The surface to be covered on Immunity protein 50 from Flavobacteriales is a stretch of strands and loops, where a hydrophobic patch lies beside polar and positively charged side chains. The binder is a nanobody. All structures and binding outcomes here come from computation, not measurement.

Target: MKMNLSELILERKISDIKIGDNLNHNIEIIKEEEGDIPCIAGFYIRDYFFEIIVAKGIVVGIQFDFQYETRELSFLKFGDVEIVLSENTSLKNFKNFLDKVDIEFETVESKLESTKVILKKSNSSFYFDDENFKLFKLRVF

Starting nanobody: EVQLVESGGGLVQAGGSLRLSCVASGITLSIYWVAWYRQPPGNERDWVATIIVDVIVYADSVKGRFTVSRDNAKNTLYLQMNSLEPEDTATYYCWDNEYEIWGQGTLVTVSS

A model of the two together, with the target as the first chain:
Amino acid sequence: MKMNLSELILERKISDIKIGDNLNHNIEIIKEEEGDIPCIAGFYIRDYFFEIIVAKGIVVGIQFDFQYETRELSFLKFGDVEIVLSENTSLKNFKNFLDKVDIEFETVESKLESTKVILKKSNSSFYFDDENFKLFKLRVF
Amino acid sequence: EVQLVESGGGLVQAGGSLRLSCVASGITLSIYWVAWYRQPPGNERDWVATIIVDVIVYADSVKGRFTVSRDNAKNTLYLQMNSLEPEDTATYYCWDNEYEIWGQGTLVTVSS
């Protein structure tokens, strides 16, 4: 079924992984061996691939790539209002949704290929491509 | 134009101290994920320290001697380096994960 990303935004967690907790041993670590700190580990929930950002064994962030080859749909739902999120979600439609559900946000433009929409209350950032204005990444800290 | 500019490098005697600054322009420095790296002469770039949200992590070789901080009002990342050793000689770079950009670097030379 489609992935509900509202839990990640509202509770800063997905499945058994919560930001601020020690890394859960039940998660399959797909890649963790760089000299870089923090480490990035991947895990699956069904067919959805998430990346977790780990520093000193602590989960400090979770991110989701909408352009990943799974092609599975995700969504946000706040109350009775929902939006489908995919690599085809436009910046304009996303902002209209946030206004409809009365969620405070800030838009940060970059000269480096992306525009970021920040949900201040949840430390969540949605990234939109500057050429086609389409969603490609969600990152929560 | 988006850039990070490091400053504060120079020649210092072993045991001395330096404070490096990294100032961002054209962007707001990420408040979540920024780091310092260094490249010793003739070697690969090494990680020095990272600050992610409230978590600060240091490489073992600098732990206890170096301190990372940032001043969001000044859009600046700092690296305070104490008890410098000749092995700390390197070009120091700041990095912002959000924008995936590097500064031009500032050279630190520690003489014995």
């Amino acid at each position: 079924m489609k992935m509900n990303l509202s839990e990640l935004i509202l509770e800063r967690k997905i499945s058994d992984i919560k930001i601020g907790d020690n890394l859960n041993h039940n998660i399959e670590i797909i890649k963790e061996e760089e000299g870089d700190i923090p480490c990035i580990a991947g895990f699956y929930i069904r067919d959805y691939f998430f990346e977790i950002i780990v520093a000193k064994g602590i989960v400090v962030g979770i991110q989701f790539d909408f352009q990943y080859e799974t092609r599975e749909l995700s969504f946000l739902k706040f109350g009775d209002v929902e939006i489908v999120l995919s690599e085809n979600t436009s910046l304009k439609n996303f902002k209209n949704f946030l206004d409809k559900v009365d969620i405070e946000f800030e838009t940060v433009e970059s000269k480096l290929e992306s525009t970021k929409v920040i949900l201040k209350k949840s430390n969540s950032s949605f990234y939109f491509d500057d050429e086609n204005f389409k969603l490609f990444k969600l990152r929560v800290f | 134009e988006v850039q990070l500019v490091e400053s504060g490098g120079g020649l210092v005697q072993a045991g001395g101290s330096l404070r490096l600054s990294c100032v961002a322009s054209g962007i707001t420095l990420s408040i979540y994920w920024v780091a310092w790296y260094r490249q010793p002469p003739g070697n690969e770039r090494d990680w020095v320290a990272t600050i992610i949200v409230d978590v600060i992590v240091y490489a073992d070789s600098v732990k206890g001697r170096f301190t990372v901080s940032r001043d969001n009002a000044k859009n600046t990342l700092y690296l305070q380096m104490n008890s410098l050793e000749p092995e700390d000689t390197a070009t120091y770079y700041c990095w912002d994960n959000e924008y995936e950009i590097w500064g031009q670097g500032t050279l630190v030379t520690v003489s014995s």

Numbering is sequential along each chain, not by an antibody scheme. Initially, binder Trp33 in CDR1 and Ile52 in CDR2 lie against target Pro38 and Phe141, while binder Asn97 and Glu98 in CDR3 engage target Arg139. Each round modifies the parent, the best design so far.

Round 1, T50L/I52F/E98R/I101L, is predicted to impair binding severely. The variant cannot be placed reliably. In the parent, Glu98 forms a salt bridge with target Arg139, so arginine may bring repulsion. Leucine also lacks the hydroxyl that binder Thr50 offers the backbone of target Ile37.

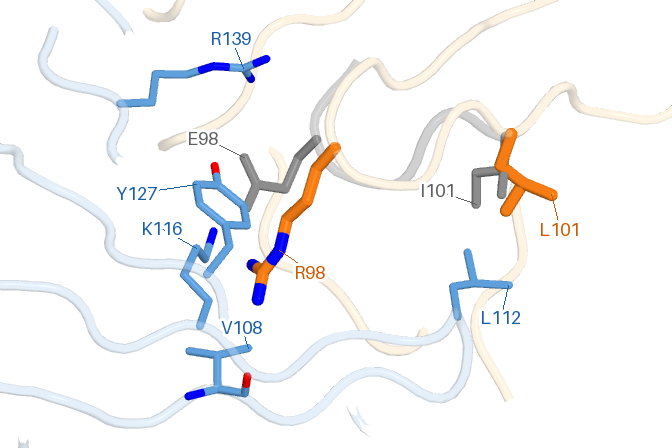
E98R and I101L are laid onto the parent's pose near target Lys116, Tyr127 and Arg139, with old side chains gray, new ones orange and target residues blue. Only one of the repeated predictions is pictured each time, with dashes for its possible hydrogen bonds; the text follows the consensus of the predictions, so the two can differ.

Round 2, I52P/Y99P, is expected to give a weaker binder. Its position on the target is uncertain. The parent's Ile52 nestles against target Pro38, Val60 and Phe141; proline has less reach and constrains the backbone, which may distort CDR2 and CDR3.

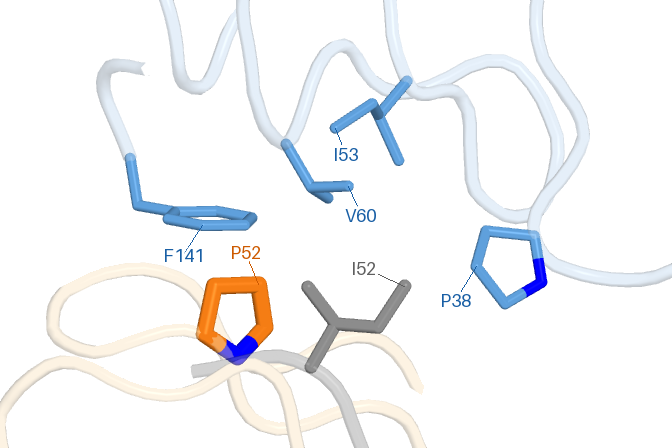
I52P is shown with target Pro38, Val60 and Phe141.

In round 3, W33R/I52L/V57I/Y99V leaves predicted binding about the same. Binder Arg33 trades tryptophan's hydrophobic packing for a salt bridge to target Asp36. The nanobody shifts, its Trp47 gains a hydrogen bond to that aspartate, and CDR3 loses its bonds to target Arg139. Gains and losses may cancel, and the parent stays.

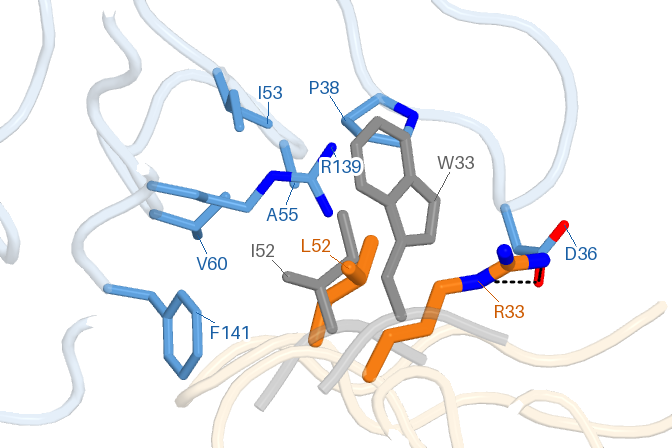
I52L and W33R appear with target Asp36, Pro38, Ala55 and Phe141.

Round 4, I52V/V57Y, is expected to make little difference to binding. In CDR2, the shorter Val52 no longer reaches target Phe141, while Tyr57 hydrogen-bonds to the backbone of target Lys56, perhaps compensating. Neither substitution is kept.

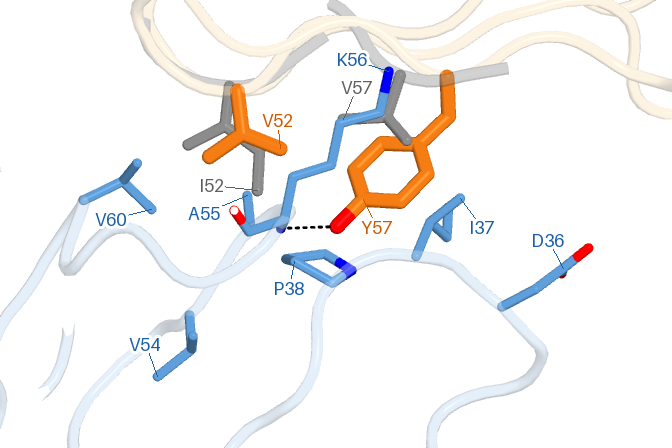
V57Y and I52V are drawn beside target Pro38, Lys56 and Val60.

Round 5 introduces I27A/I52Y/V55T/Y99I, and a much weaker binder is expected. No dependable pose emerges. Tyrosine may crowd the space that binder Ile52 fills, and binder Thr55 brings a hydroxyl to where valine met the nonpolar target Ala55 and Val60.

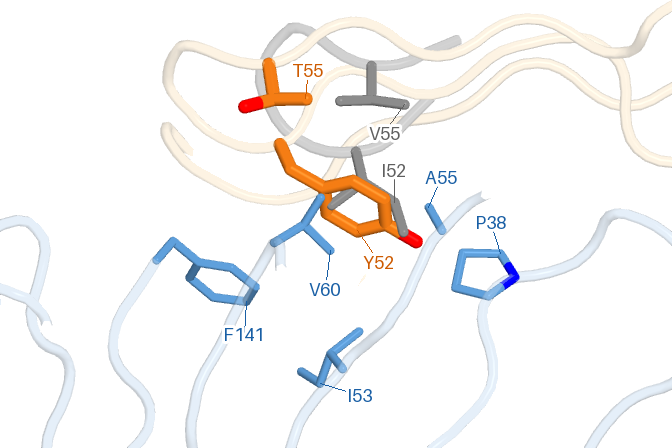
I52Y and V55T are shown near target Pro38, Ala55 and Val60.

Round 6, Y32K/W33V/V53D/I101V, is predicted to impair binding greatly. The new contacts are uncertain, but the parent's Tyr32, Trp33 and Val53 all touch target Phe141. Charged or smaller replacements probably cover that ring poorly.

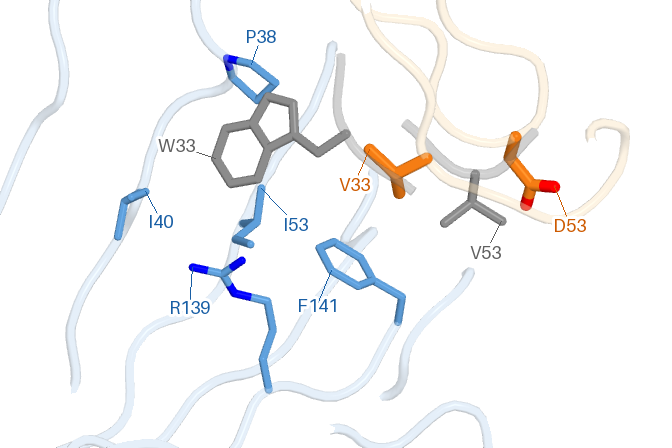
W33V and V53D appear with target Pro38, Ile53 and Phe141.

With W33M/T50W, round 7 is expected to yield a weaker binder. Its Trp50 rests on target Ile37 and Pro38, but its Met33 keeps only target Phe141 from the old tryptophan's partners. The nanobody moves, and new hydrogen bonds from CDR3 apparently fail to repay those lost with target Tyr127 and Arg139.

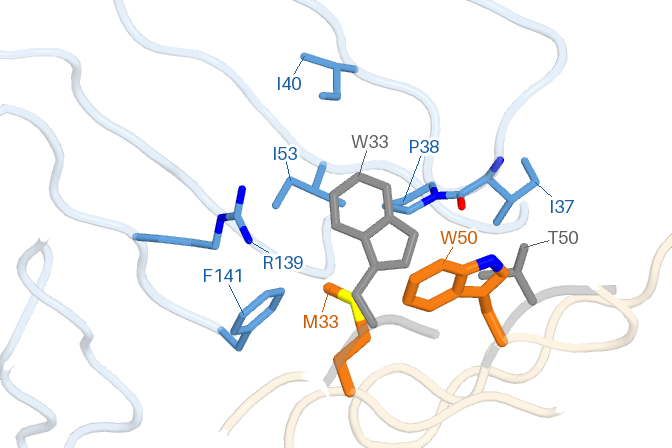
W33M and T50W are drawn with target Ile37, Pro38 and Phe141.

Round 8, Y32N/V55I/I56L/Y99N, is predicted to improve binding. Binder Asn32 hydrogen-bonds to target Asn123, where tyrosine only packed, and still touches target Phe141. Binder Asn99 replaces a glancing contact with a hydrogen bond to target Lys116. In CDR2, Ile55 leans on target Ala55, Lys56 and Ile58, and the backbone of binder Leu56 bonds to target Lys56. Small amides plausibly suit their polar partners, and together these gains seem to outweigh binder Glu98 losing its bonds to target Tyr127 and Arg139. All four substitutions pass into the new parent.

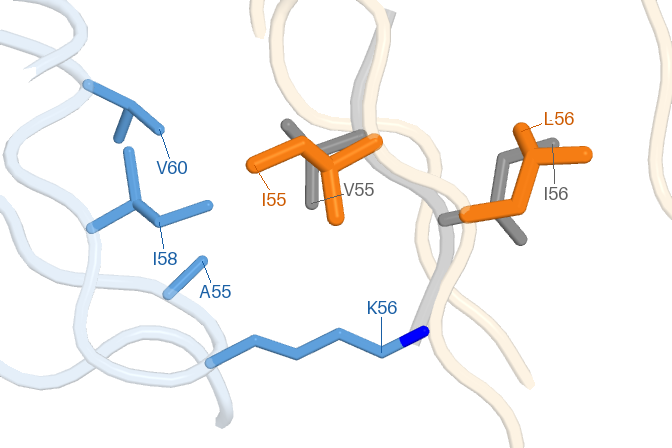
V55I and I56L are shown with target Ala55, Lys56, Ile58 and Val60.

In round 9, I27V/N32F/V57I/N99S is predicted to impair binding. Binder Phe32 cannot make asparagine's hydrogen bond to target Asn123, and the binder's shorter Ser99 and Val27 lose target Lys116 and Val108, respectively. Extra packing of binder Ile57 on target Lys56 seems too little in return.

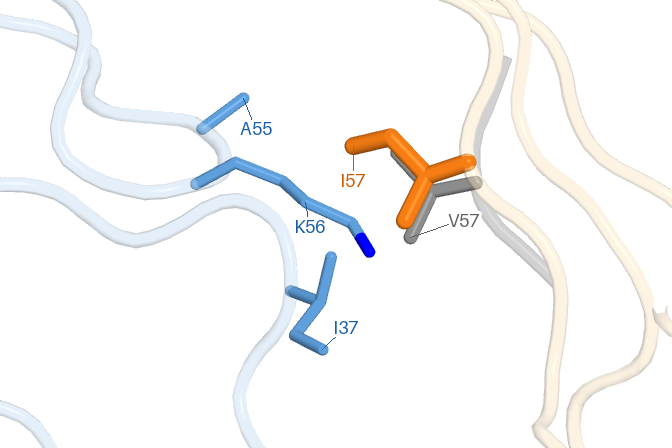
V57I appears beside target Ile37, Ala55 and Lys56.

Round 10 tries I31H/N32S/L56F/V57P, and the variant is expected to bind more weakly. In a shifted pose, binder His31 takes over the hydrogen bond to target Asn123, but binder Ser32 has no lasting partner. The backbone bond from binder position 56 to target Lys56 also disappears, possibly because the adjacent proline reshapes CDR2.

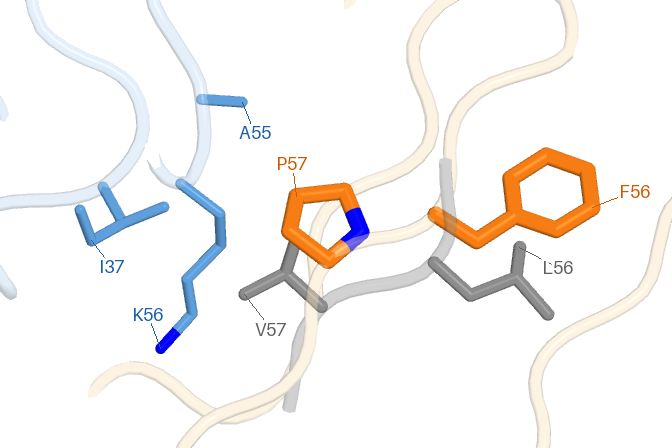
V57P and L56F are drawn near target Ile37, Ala55 and Lys56.

Round 11, N32Y/I52V, is predicted to weaken binding. The binder's restored Tyr32 touches target Asn123 without hydrogen-bonding to it, while its Val52 keeps isoleucine's partners with less bulk. The lost bond is a plausible cause, though looser packing may contribute.

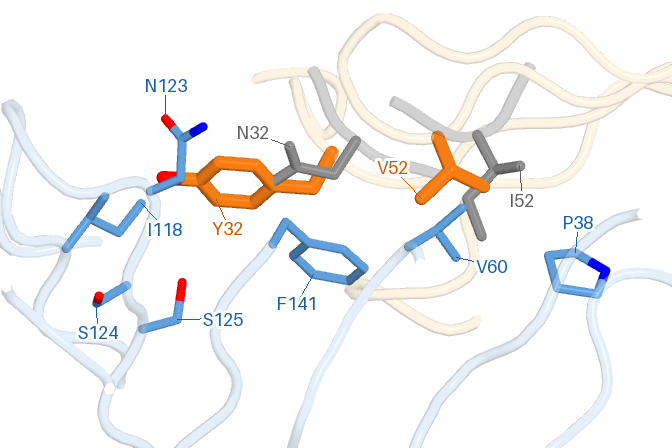
I52V and N32Y are shown with target Pro38, Val60, Asn123 and Phe141.

For round 12, V53G/N99G, a weaker binder is expected. Without side chains, binder position 53 only grazes target Phe141 and position 99 gives up its hydrogen bond to target Lys116. The nanobody also shifts, perhaps because glycine loosens both loops.

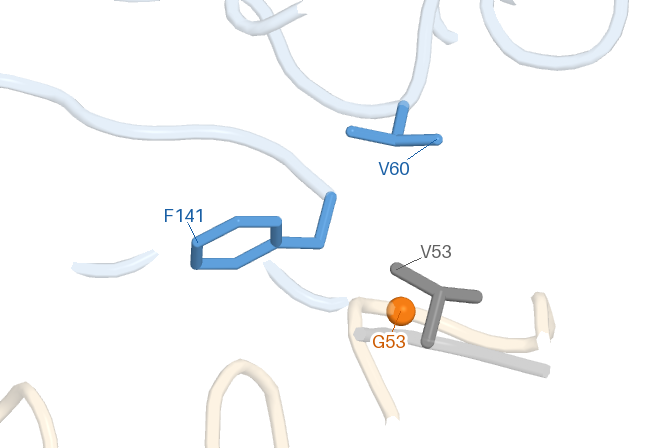
V53G appears with target Val60 and Phe141.

Round 13, I31P/D54G, is predicted to improve binding. Neither position contacts the target steadily, before or after. Elsewhere, binder Thr50 gains target Pro38 and binder Ile55 loses target Ile58, which hardly explains the result. Proline may stiffen CDR1, and glycine may ease a turn in CDR2. This variant becomes the parent.

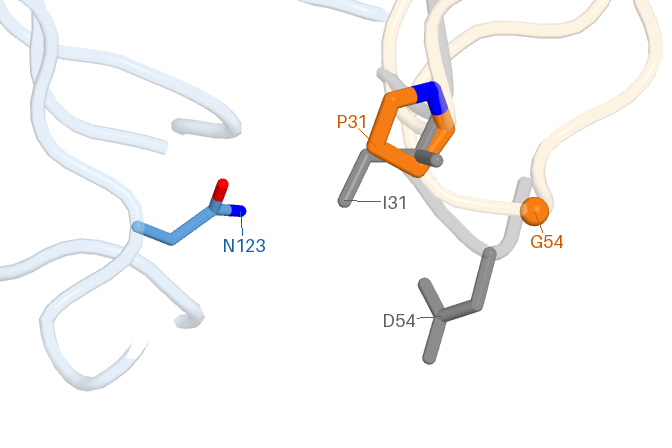
I31P and D54G are drawn with target Asn123.

In round 14, T50S/V53I is expected to give a weaker binder. Its Ser50 still meets target Pro38, and its Ile53 still meets target Val60 and Phe141. The contacts offer no clear reason, although side-chain size may matter in this part of CDR2.

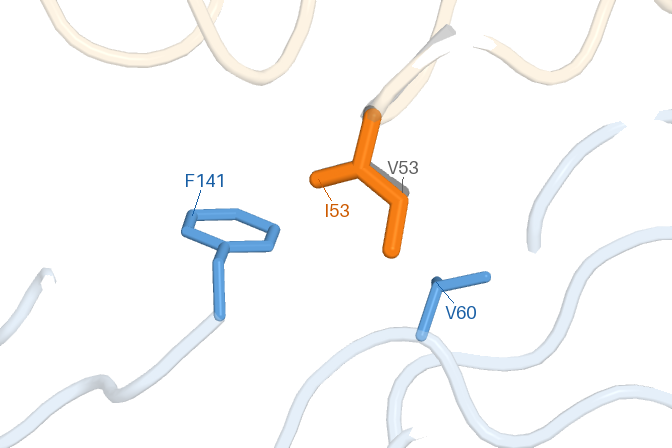
V53I is shown beside target Val60 and Phe141.

Round 15, N32P/V53Q/A59V/I101K, is predicted to impair binding sharply. Binder Pro32 loses the hydrogen bond to target Asn123, and binder Gln53 sets a polar amide against the hydrophobic target Val60 and Phe141. Both may be costly. Binder Lys101 exchanges packing on target Lys111 for a salt bridge to target Glu113, without rescuing the design.

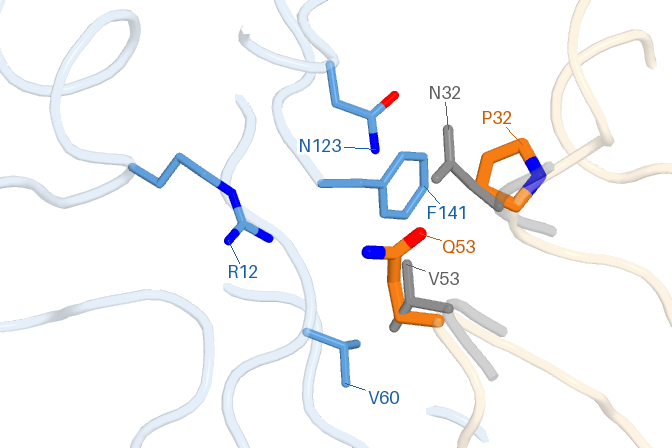
V53Q and N32P appear with target Val60, Asn123 and Phe141.

Round 16 brings I52V/Y58R/A59S/N97D, and binding is predicted to weaken. Binder Asp97 turns a hydrogen bond with target Arg139 into a salt bridge, but binder Val52 loses target Pro38 and Phe141, keeping only Val60. The charge pair may not repay that packing. Binder positions 58 and 59 still make no steady contact.

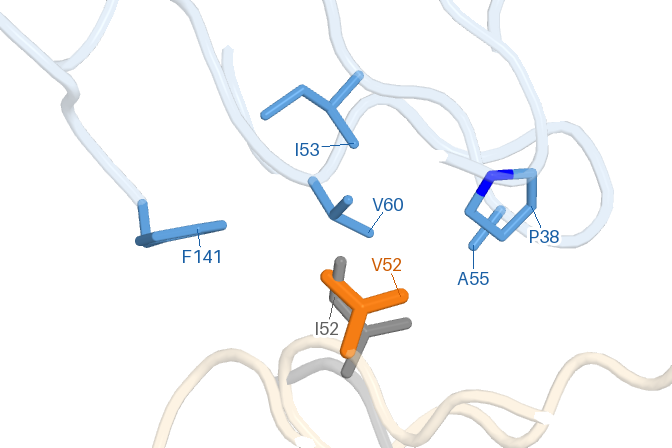
I52V is drawn with target Pro38, Val60 and Phe141.

Round 17, T50I/N97Y/E98Y/N99V, is expected to produce a far weaker binder. Its Tyr97 hydrogen-bonds to target Ser125 and Tyr127, and its Tyr98 lies against target Ile118 and Lys120. However, the hydrogen bonds from binder Asn97 to target Arg139 and from binder Asn99 to target Lys116 are gone, and binder Trp33 loses target Ile53 and Arg139. The bulky rings may win their contacts at the expense of the existing fit.

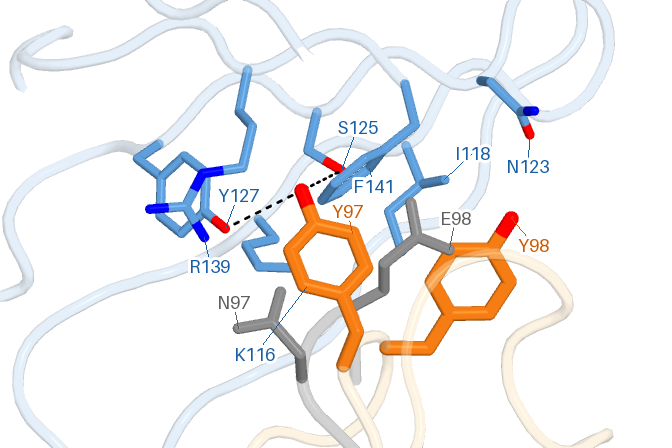
E98Y and N97Y are shown near target Lys116, Tyr127 and Arg139, with the parent laid onto the new pose.

The best design overall comes from round 13 and carries I31P/Y32N/D54G/V55I/I56L/Y99N. It is expected to be a far stronger binder than the starting nanobody, with moderate confidence in its modelled interface.

Final nanobody: EVQLVESGGGLVQAGGSLRLSCVASGITLSPNWVAWYRQPPGNERDWVATIIVGILVYADSVKGRFTVSRDNAKNTLYLQMNSLEPEDTATYYCWDNENEIWGQGTLVTVSS

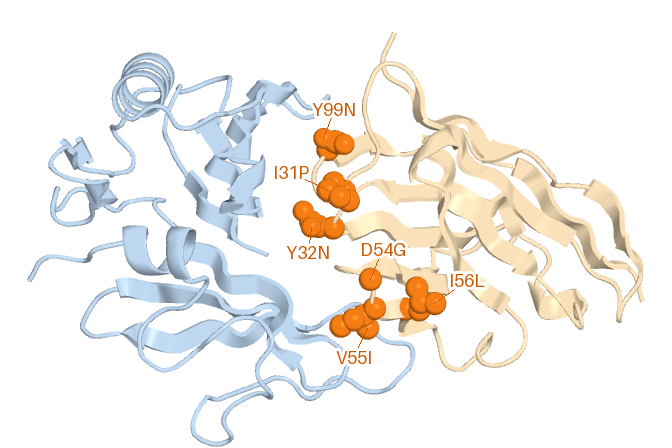
The whole final complex shows the target in pale blue, the binder in pale orange and the side chains that differ from the start as orange spheres.

Because substitutions always come in groups, preferences at single positions are inferences. The predictions favor hydrophobic cover for target Pro38, Val60 and Phe141, supplied by binder Trp33, Ile52 and Val53, with binder Ile55 and Leu56 beside target Lys56. Around this core they favor compact hydrogen-bonding side chains: binder Asn32, Asn97 and Asn99, facing target Asn123, Arg139 and Lys116, respectively. Binder Pro31 and Gly54 are favored as a pair, possibly for loop shape.

On the binder, the predictions argue against aromatics or proline at position 52, glycine or polar side chains at 53, and replacing Thr50 or those asparagines. A new salt bridge or a larger ring does not reliably improve predicted binding when existing packing and hydrogen bonds are given up along with it.